The target is the acyl-coenzyme A thioesterase THEM4 from Bacteroidales.

Target sequence: MKKIINPWIDTQGFNCIACCPTNKQGLHLEFFEEGDDIFTRWKPDDNFQGWMDTLHGGIQALLIDETAGWVVCRKLQTTGVTSKMEIQYLKPVSTKLDHLTVRARIARTMRNLAFIDAEVYDSDGTVCTKASLLFFCASKEKAAKELGFTACEVEE

Starting minibinder: GKITYEEVMKMIKEVDPEDPAEALEVFKALKQFLDQIEESGENIEENMDKLNYLLAQLVLKMEDKAGSFQDPRVDRFVEALEDYLDNN

Computed backbone of the complex, before any changes:
Amino acid sequence: MKKIINPWIDTQGFNCIACCPTNKQGLHLEFFEEGDDIFTRWKPDDNFQGWMDTLHGGIQALLIDETAGWVVCRKLQTTGVTSKMEIQYLKPVSTKLDHLTVRARIARTMRNLAFIDAEVYDSDGTVCTKASLLFFCASKEKAAKELGFTACEVEE
Amino acid sequence: GKITYEEVMKMIKEVDPEDPAEALEVFKALKQFLDQIEESGENIEENMDKLNYLLAQLVLKMEDKAGSFQDPRVDRFVEALEDYLDNN
């Protein structure tokens, strides 16, 4: 697996709640490529609970959405915005886990549309949550002009 | 003649995407809109953005009918749409 380099680290105004390392309120996620999958590992804690000891479903949606966005950046080399997300919560995720893993990949594309499948796994590898997302992808020209995107590369 | 963005959007709002004849008429309208962009060569970026939005609205229309992105009907619809635009 190889770590994805965040191309926005030095971009003025960049303060993503999910992946900006200097957002004091953020999750500070890092992402990795492994075959067709993009994934992140994250250690939950009680600050992110919904019900006692249970990870808030909205935090899972945030993790999924961000992971899917990195699929677009890395696999399609452009930016995109989420149009729709369908989530099936199959098993509660404990805030006491050593870690959770979110994996996502391209299911299919059609012109500027990207369909992405994602899952949340607990520490034992059990699928706790499944999602399907539809992204509207920008042209590479628009991504460069509006968001300063040039490329999404990985560490060697 | 020339088809407008507003005309295609109206067709999308009114279509039953599971009716093959109605879907085909929308596919034809989308292809005509795409051909007009390519033939004119004017404002290509802006007009392709309009086309992409129309495509997204049509796919969302089918998703709404099916109730889920994971319903095989959505996949078949997207395949039919892509095939039509690429081959006609």

Every structure and change in binding described here is a computational prediction, not an experimental observation.

## Mutant 1: V78D

What happens when V78D puts a negative charge on the binder's fourth helix?

Prediction: The mutation is expected to be deleterious. Val78 rests against the target's Arg108 and Met110, whereas the aspartate mutant has no reliable placement on the target. The nearby arginine probably cannot compensate for burying a charge beside methionine. The starting sequence remains the working design.

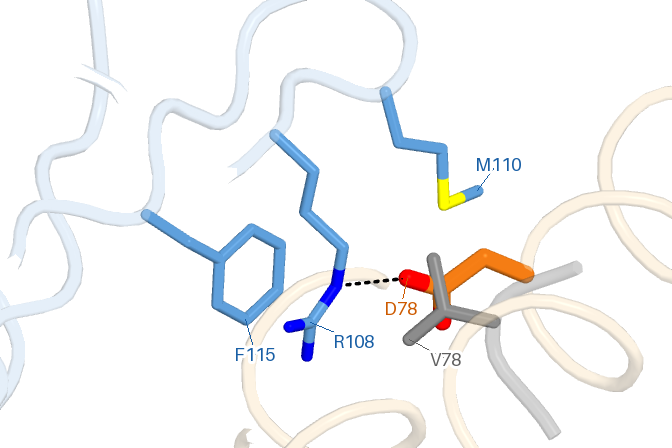
V78D, with the old side chain in gray, the new one in orange, and target residues Arg108, Met110 and Phe115 in blue. Only one of the repeated predictions is pictured each time, with dashes for its possible hydrogen bonds; a bond that most other predictions lack is treated as absent in the text.

## Mutant 2: N52D

How does N52D, which turns an amide into an acid on helix 3, affect binding?

Prediction: It is predicted to be neutral. Like asparagine, Asp52 lies against the target's Asn112, and it adds a hydrogen bond there and a salt bridge to target Arg111. The cost of stripping water from the charge may cancel these gains. Asn52 stays.

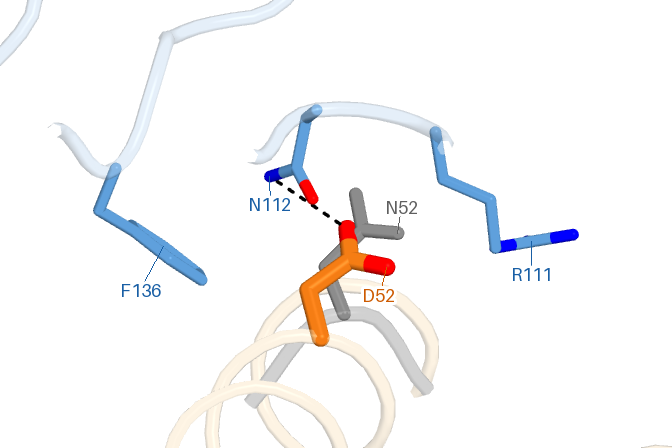
N52D beside target residues Arg111, Asn112 and Phe136.

## Mutant 3: E79S

What follows when E79S trades a glutamate on helix 4 for a small, uncharged serine?

Prediction: The trade is computed to be beneficial. The salt bridge from Glu79 to target Arg108 becomes a serine hydrogen bond, while the binder's Asp75 gains a salt bridge and a backbone hydrogen bond to the same arginine. The shorter side chain may let Arg108 settle among better-placed partners. E79S enters the working design.

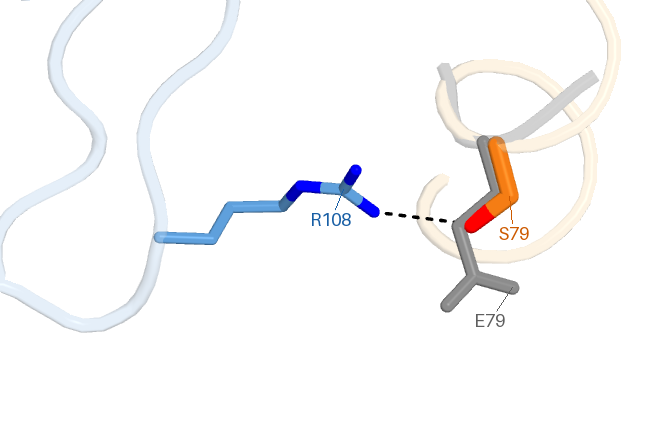
E79S next to the target's Arg108.

## Mutant 4: E82Y

One turn along helix 4, what does the aromatic ring of E82Y do?

Prediction: A strongly deleterious effect is expected. Glu82 forms a salt bridge with target Arg108 and leans on Met110, but with tyrosine no dependable bound arrangement emerges. Lost charge pairing, added bulk or both could be responsible. Glu82 is retained.

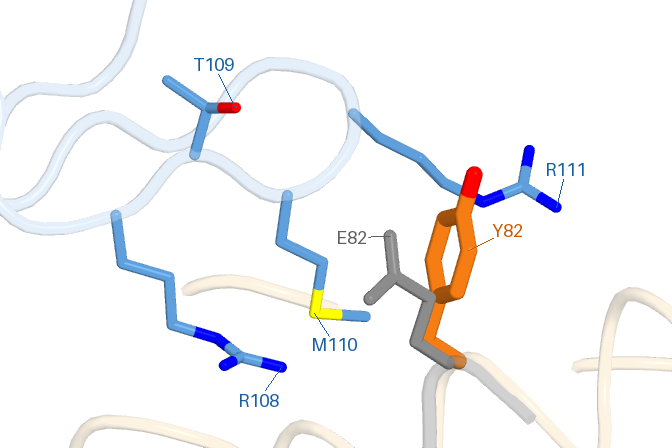
E82Y with target residues Arg108, Thr109, Met110 and Arg111.

## Mutant 5: S68N

In the binder loop between helices 3 and 4, how does the polar exchange S68N fare?

Prediction: It is predicted to be deleterious. Ser68 hydrogen-bonds to target Glu86, which asparagine only grazes. The binder also loses the backbone hydrogen bonds from Phe69 to target Glu86 and from Asp75 to target Arg108, along with Glu82's salt bridge. This suggests a shift extending well beyond the loop. Serine stays.

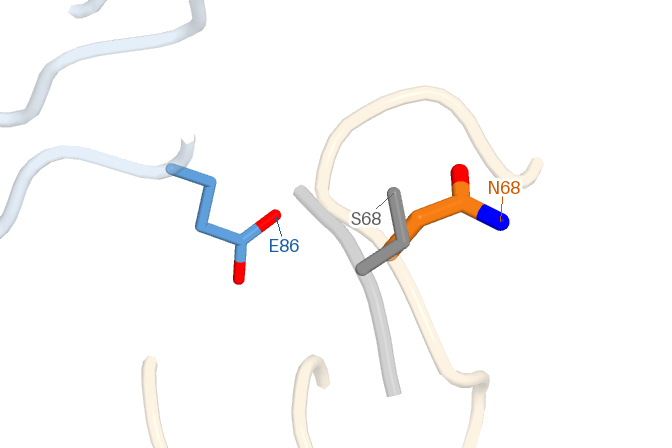
S68N near the target's Glu86.

## Mutant 6: L85D

What comes of L85D, an acid in place of leucine late in helix 4?

Prediction: The computed effect is severely deleterious. Leu85 sits against target Arg111, and the aspartate mutant cannot be positioned with confidence. Arginine has a hydrocarbon stem as well as a charged tip, and leucine may cover that stem in a way a short acid cannot. The mutation is dropped.

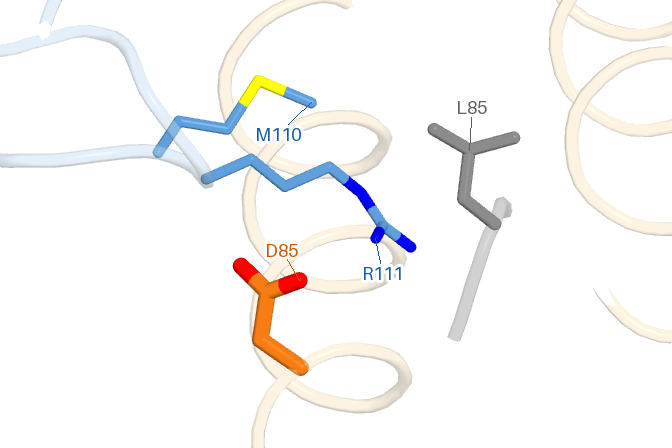
L85D overlaid on the working design's pose, with target residues Met110 and Arg111.

## Mutant 7: L60Y

How does the design respond when L60Y adds a ring and a hydroxyl to helix 3?

Prediction: This mutation is expected to be deleterious. Tyrosine keeps leucine's packing against target Lys84 and Leu134 and adds a hydrogen bond to Ser83, while binder Leu55 reaches target Met110. These apparent gains do not explain the result. Leu60 remains.

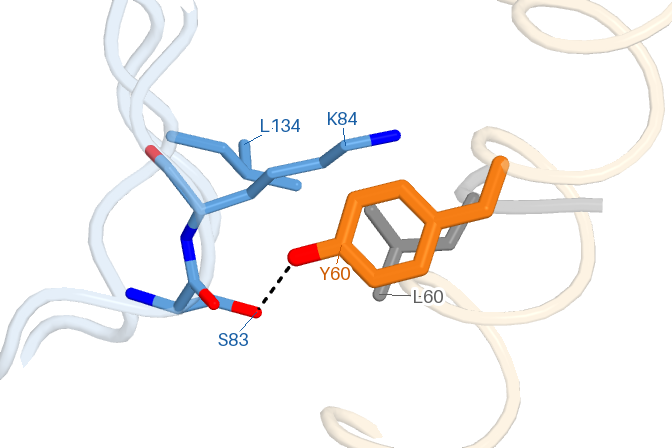
L60Y among target residues Ser83, Lys84 and Leu134.

## Mutant 8: F69Y

What difference does the hydroxyl added by F69Y make in the binder loop?

Prediction: It is modelled as deleterious. Phe69 nestles among Lys84, Phe115, Ser132 and Leu134 on the target's strands and makes a backbone hydrogen bond to Glu86. With tyrosine, the binding geometry becomes uncertain, perhaps because this patch has no room for a longer ring system with a polar tip. The working design is unchanged.

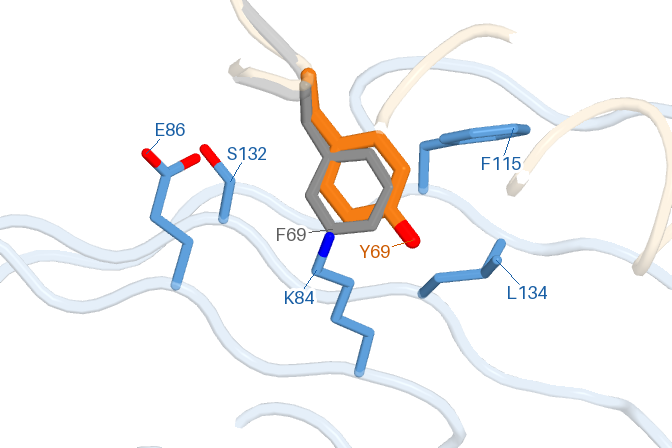
F69Y with target residues Lys84, Glu86, Phe115, Ser132 and Leu134.

## Mutant 9: N52V

What if N52V makes position 52 on helix 3 hydrophobic?

Prediction: Valine is predicted to be deleterious. It touches target Asn112 as asparagine does, and binder Leu55 and Ala56 pick up packing against target Met110 and Leu113, respectively. The contacts offer no clear cause, although the neutral result for aspartate suggests that a polar side chain better suits this target loop. Asn52 is kept.

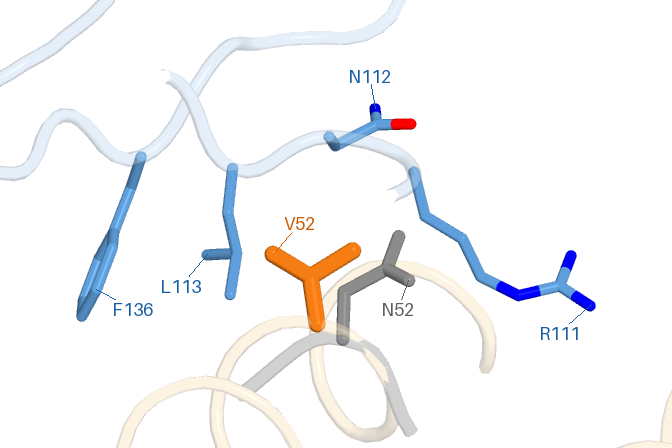
N52V beside target residues Arg111, Asn112, Leu113 and Phe136.

## Mutant 10: Y53L

What is the effect of Y53L, an aromatic-to-aliphatic swap on helix 3?

Prediction: The swap is computed to be neutral. Both side chains lie against target Phe136, so nonpolar contact seems sufficient here without a ring. The working design keeps Tyr53.

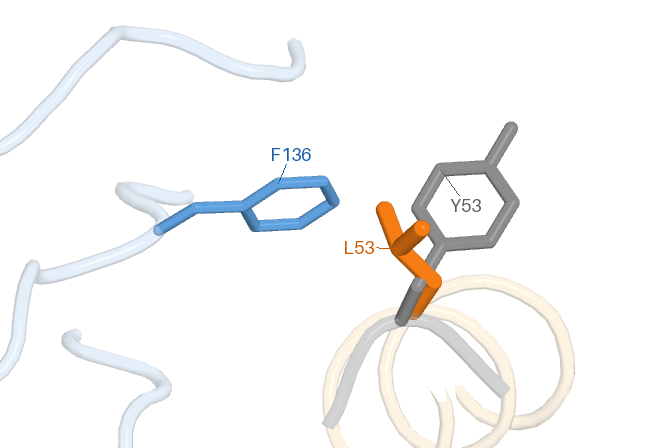
Y53L next to the target's Phe136.

## Mutant 11: V59L

How does V59L, which enlarges a helix 3 side chain by one carbon, turn out?

Prediction: It is expected to be strongly deleterious. Val59 fits against target Leu113 and Phe115, while the leucine mutant finds no convincing bound position. Both residues are hydrophobic, so size or branching is the likely problem. Valine stays.

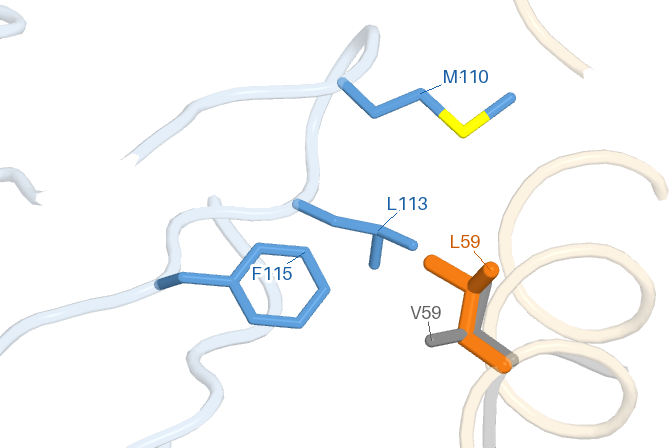
V59L with target residues Met110, Leu113 and Phe115.

## Mutant 12: F69I

What happens when F69I replaces the loop's phenyl ring with a branched aliphatic side chain?

Prediction: The replacement is predicted to be beneficial. Ile69 preserves phenylalanine's contacts, including the backbone hydrogen bond, and extends its packing to target Glu86 and Leu133. Binder Gln70 now also rests on target Ser132. A closer fit along the strands apparently outweighs the loss of binder Val59's contact with target Phe115 and binder Asp86's salt bridge to target Arg111. F69I is carried forward with E79S.

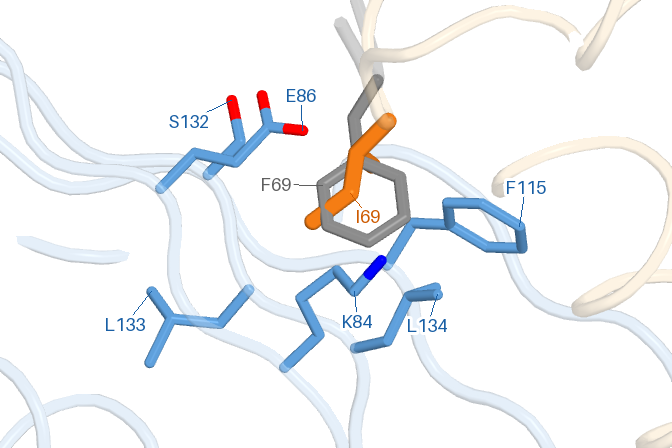
F69I among target residues Lys84, Glu86, Phe115, Ser132, Leu133 and Leu134.

## Mutant 13: V59K

What does a long, positively charged side chain do on helix 3 in V59K?

Prediction: The modelled outcome is severely deleterious. Val59 now contacts target Leu113, and lysine leaves the complex without a trustworthy arrangement. It probably crowds the site while bringing a charge against nonpolar surface. The mutation is set aside.

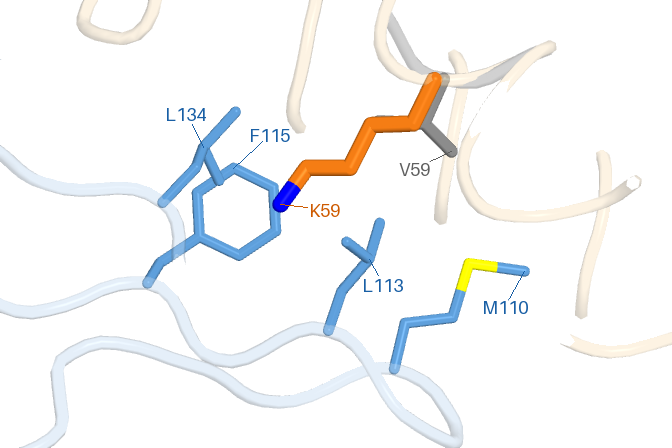
V59K overlaid on the working design's pose, with target residues Met110, Leu113, Phe115 and Leu134.

## Mutant 14: V59E

And how does the opposite charge fare, in V59E?

Prediction: Glutamate, too, is predicted to be strongly deleterious. Valine's packing against target Leu113 again gives way to an uncertain placement. Leucine, lysine and glutamate differ in charge but are all larger than valine, which points to limited space. Val59 remains.

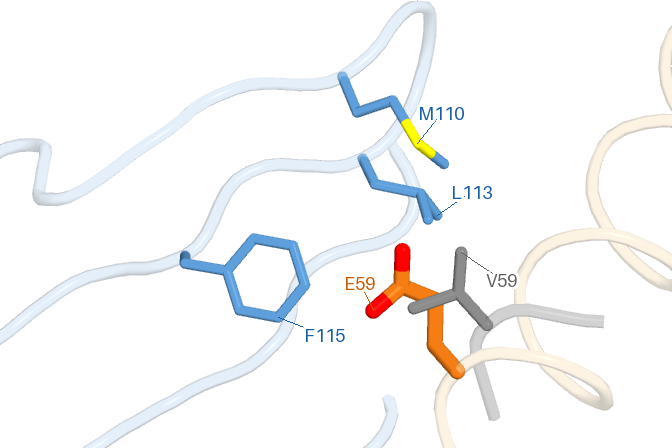
V59E near target residues Met110, Leu113 and Phe115.

## Mutant 15: A56H

A turn earlier on helix 3, what results when A56H introduces an imidazole ring?

Prediction: A beneficial effect is expected. His56 maintains alanine's packing against target Leu113 and Phe136 and reaches Ser83 with a hydrogen bond. A flat ring with polar nitrogens plausibly suits a spot where hydrophobic surface borders a hydroxyl. A56H joins the working design.

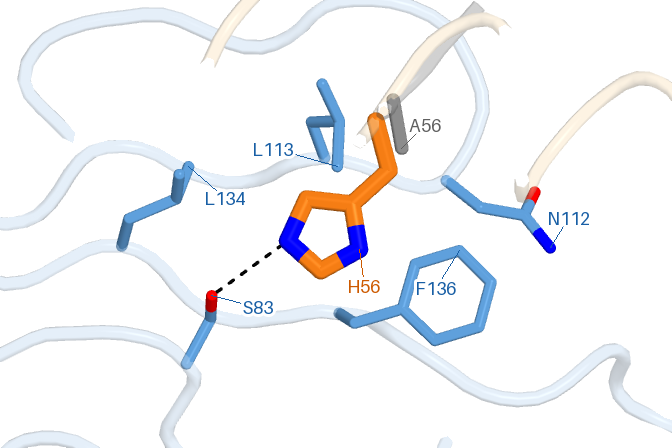
A56H with target residues Ser83, Asn112, Leu113, Leu134 and Phe136.

## Mutant 16: I69N

How does the binder loop take to the polar amide of I69N?

Prediction: The mutation is computed to be deleterious. Asn69 keeps isoleucine's contacts with target Glu86 and Ser132 and adds a hydrogen bond to the Ser132 backbone, but no longer packs against Lys84, Phe115 or Leu133. That lost coverage seems to dominate, even though binder Leu55 and Val59 gain contact with target Met110 and Phe115, respectively. Ile69 stays.

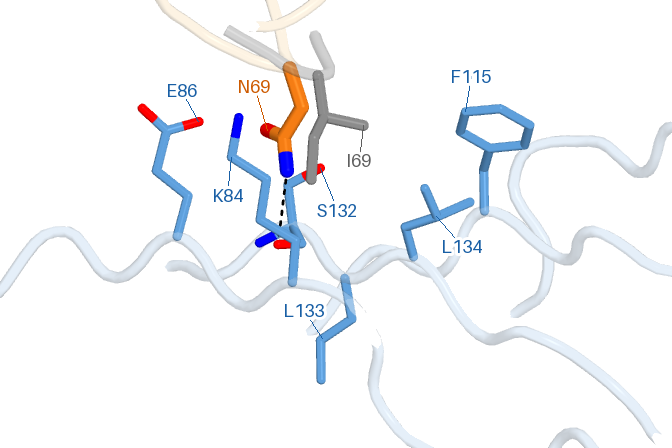
I69N beside target residues Lys84, Glu86, Phe115, Ser132 and Leu133.

## Mutant 17: Q70T

What follows when Q70T shortens the next side chain in the loop?

Prediction: Threonine is predicted to be beneficial. Gln70 lies against target Ser132 and hydrogen-bonds to it, whereas Thr70 only brushes Ser132 and Glu86. The contacts do not account for the gain, though a less flexible, branched residue might steady the loop. The working design takes on Q70T.

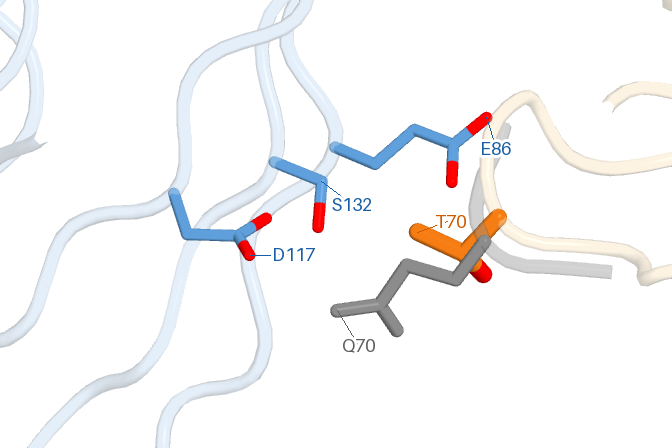
Q70T near target residues Glu86, Asp117 and Ser132.

## Mutant 18: I69V

What does trimming one carbon from the loop's isoleucine do in I69V?

Prediction: It is expected to be strongly deleterious. Val69 retains the backbone hydrogen bond to target Glu86 and the packing against Glu86 and Ser132, but loses Lys84 and Leu133. Elsewhere, binder Leu55 gains contact with target Met110, and binder Glu63 no longer sits near the like charge of target Glu86. Neither appears to make up for valine's shorter reach. Isoleucine is retained.

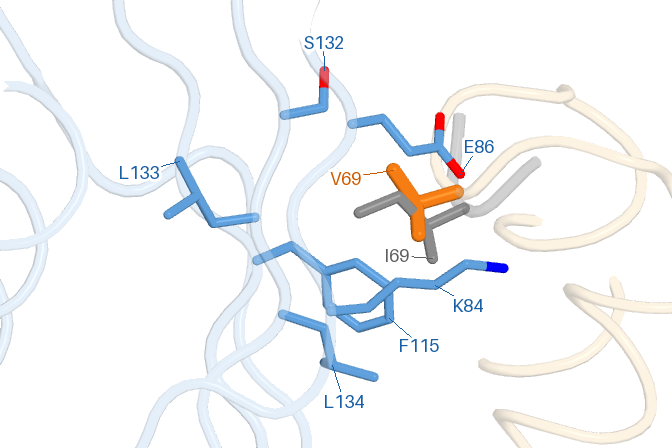
I69V with target residues Lys84, Glu86, Phe115, Ser132 and Leu133.

## What the target wants

The best design carries A56H/F69I/Q70T/E79S. It is predicted to bind far better than the starting sequence, with a confidently modelled interface.

Final sequence: GKITYEEVMKMIKEVDPEDPAEALEVFKALKQFLDQIEESGENIEENMDKLNYLLHQLVLKMEDKAGSITDPRVDRFVSALEDYLDNN

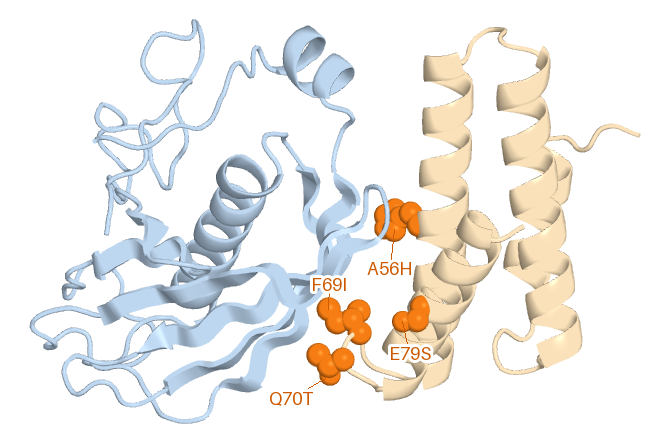
The whole final complex, with the target in pale blue, the binder in pale orange, and side chains that differ from the start as orange spheres.

The predictions favor closely fitted hydrophobic side chains on the target's strands, with polar partners alongside. On binder helix 3, that means a compact Val59 against target Leu113 and a His56 that combines packing with a hydrogen bond to target Ser83. Binder position 60 prefers leucine to tyrosine, 53 accepts either, and 52 does best when polar. Binder Glu63 pairs with target Lys84.

In the binder loop, the predictions favor Ser68 bonded to target Glu86, threonine at 70, and isoleucine at 69, spanning target Lys84, Glu86, Ser132 and Leu133. On helix 4, they favor Asp75, a small Ser79 and Glu82 around target Arg108, with nonpolar Val78 and Leu81 against target Met110.

The predicted liabilities are larger residues at binder position 59, aspartate at 78 or 85, tyrosine at 82, asparagine at 68, and tyrosine, asparagine or valine at 69. An extra hydrogen bond or salt bridge does not ensure better predicted binding, and at positions 59 and 69 a single carbon can matter greatly.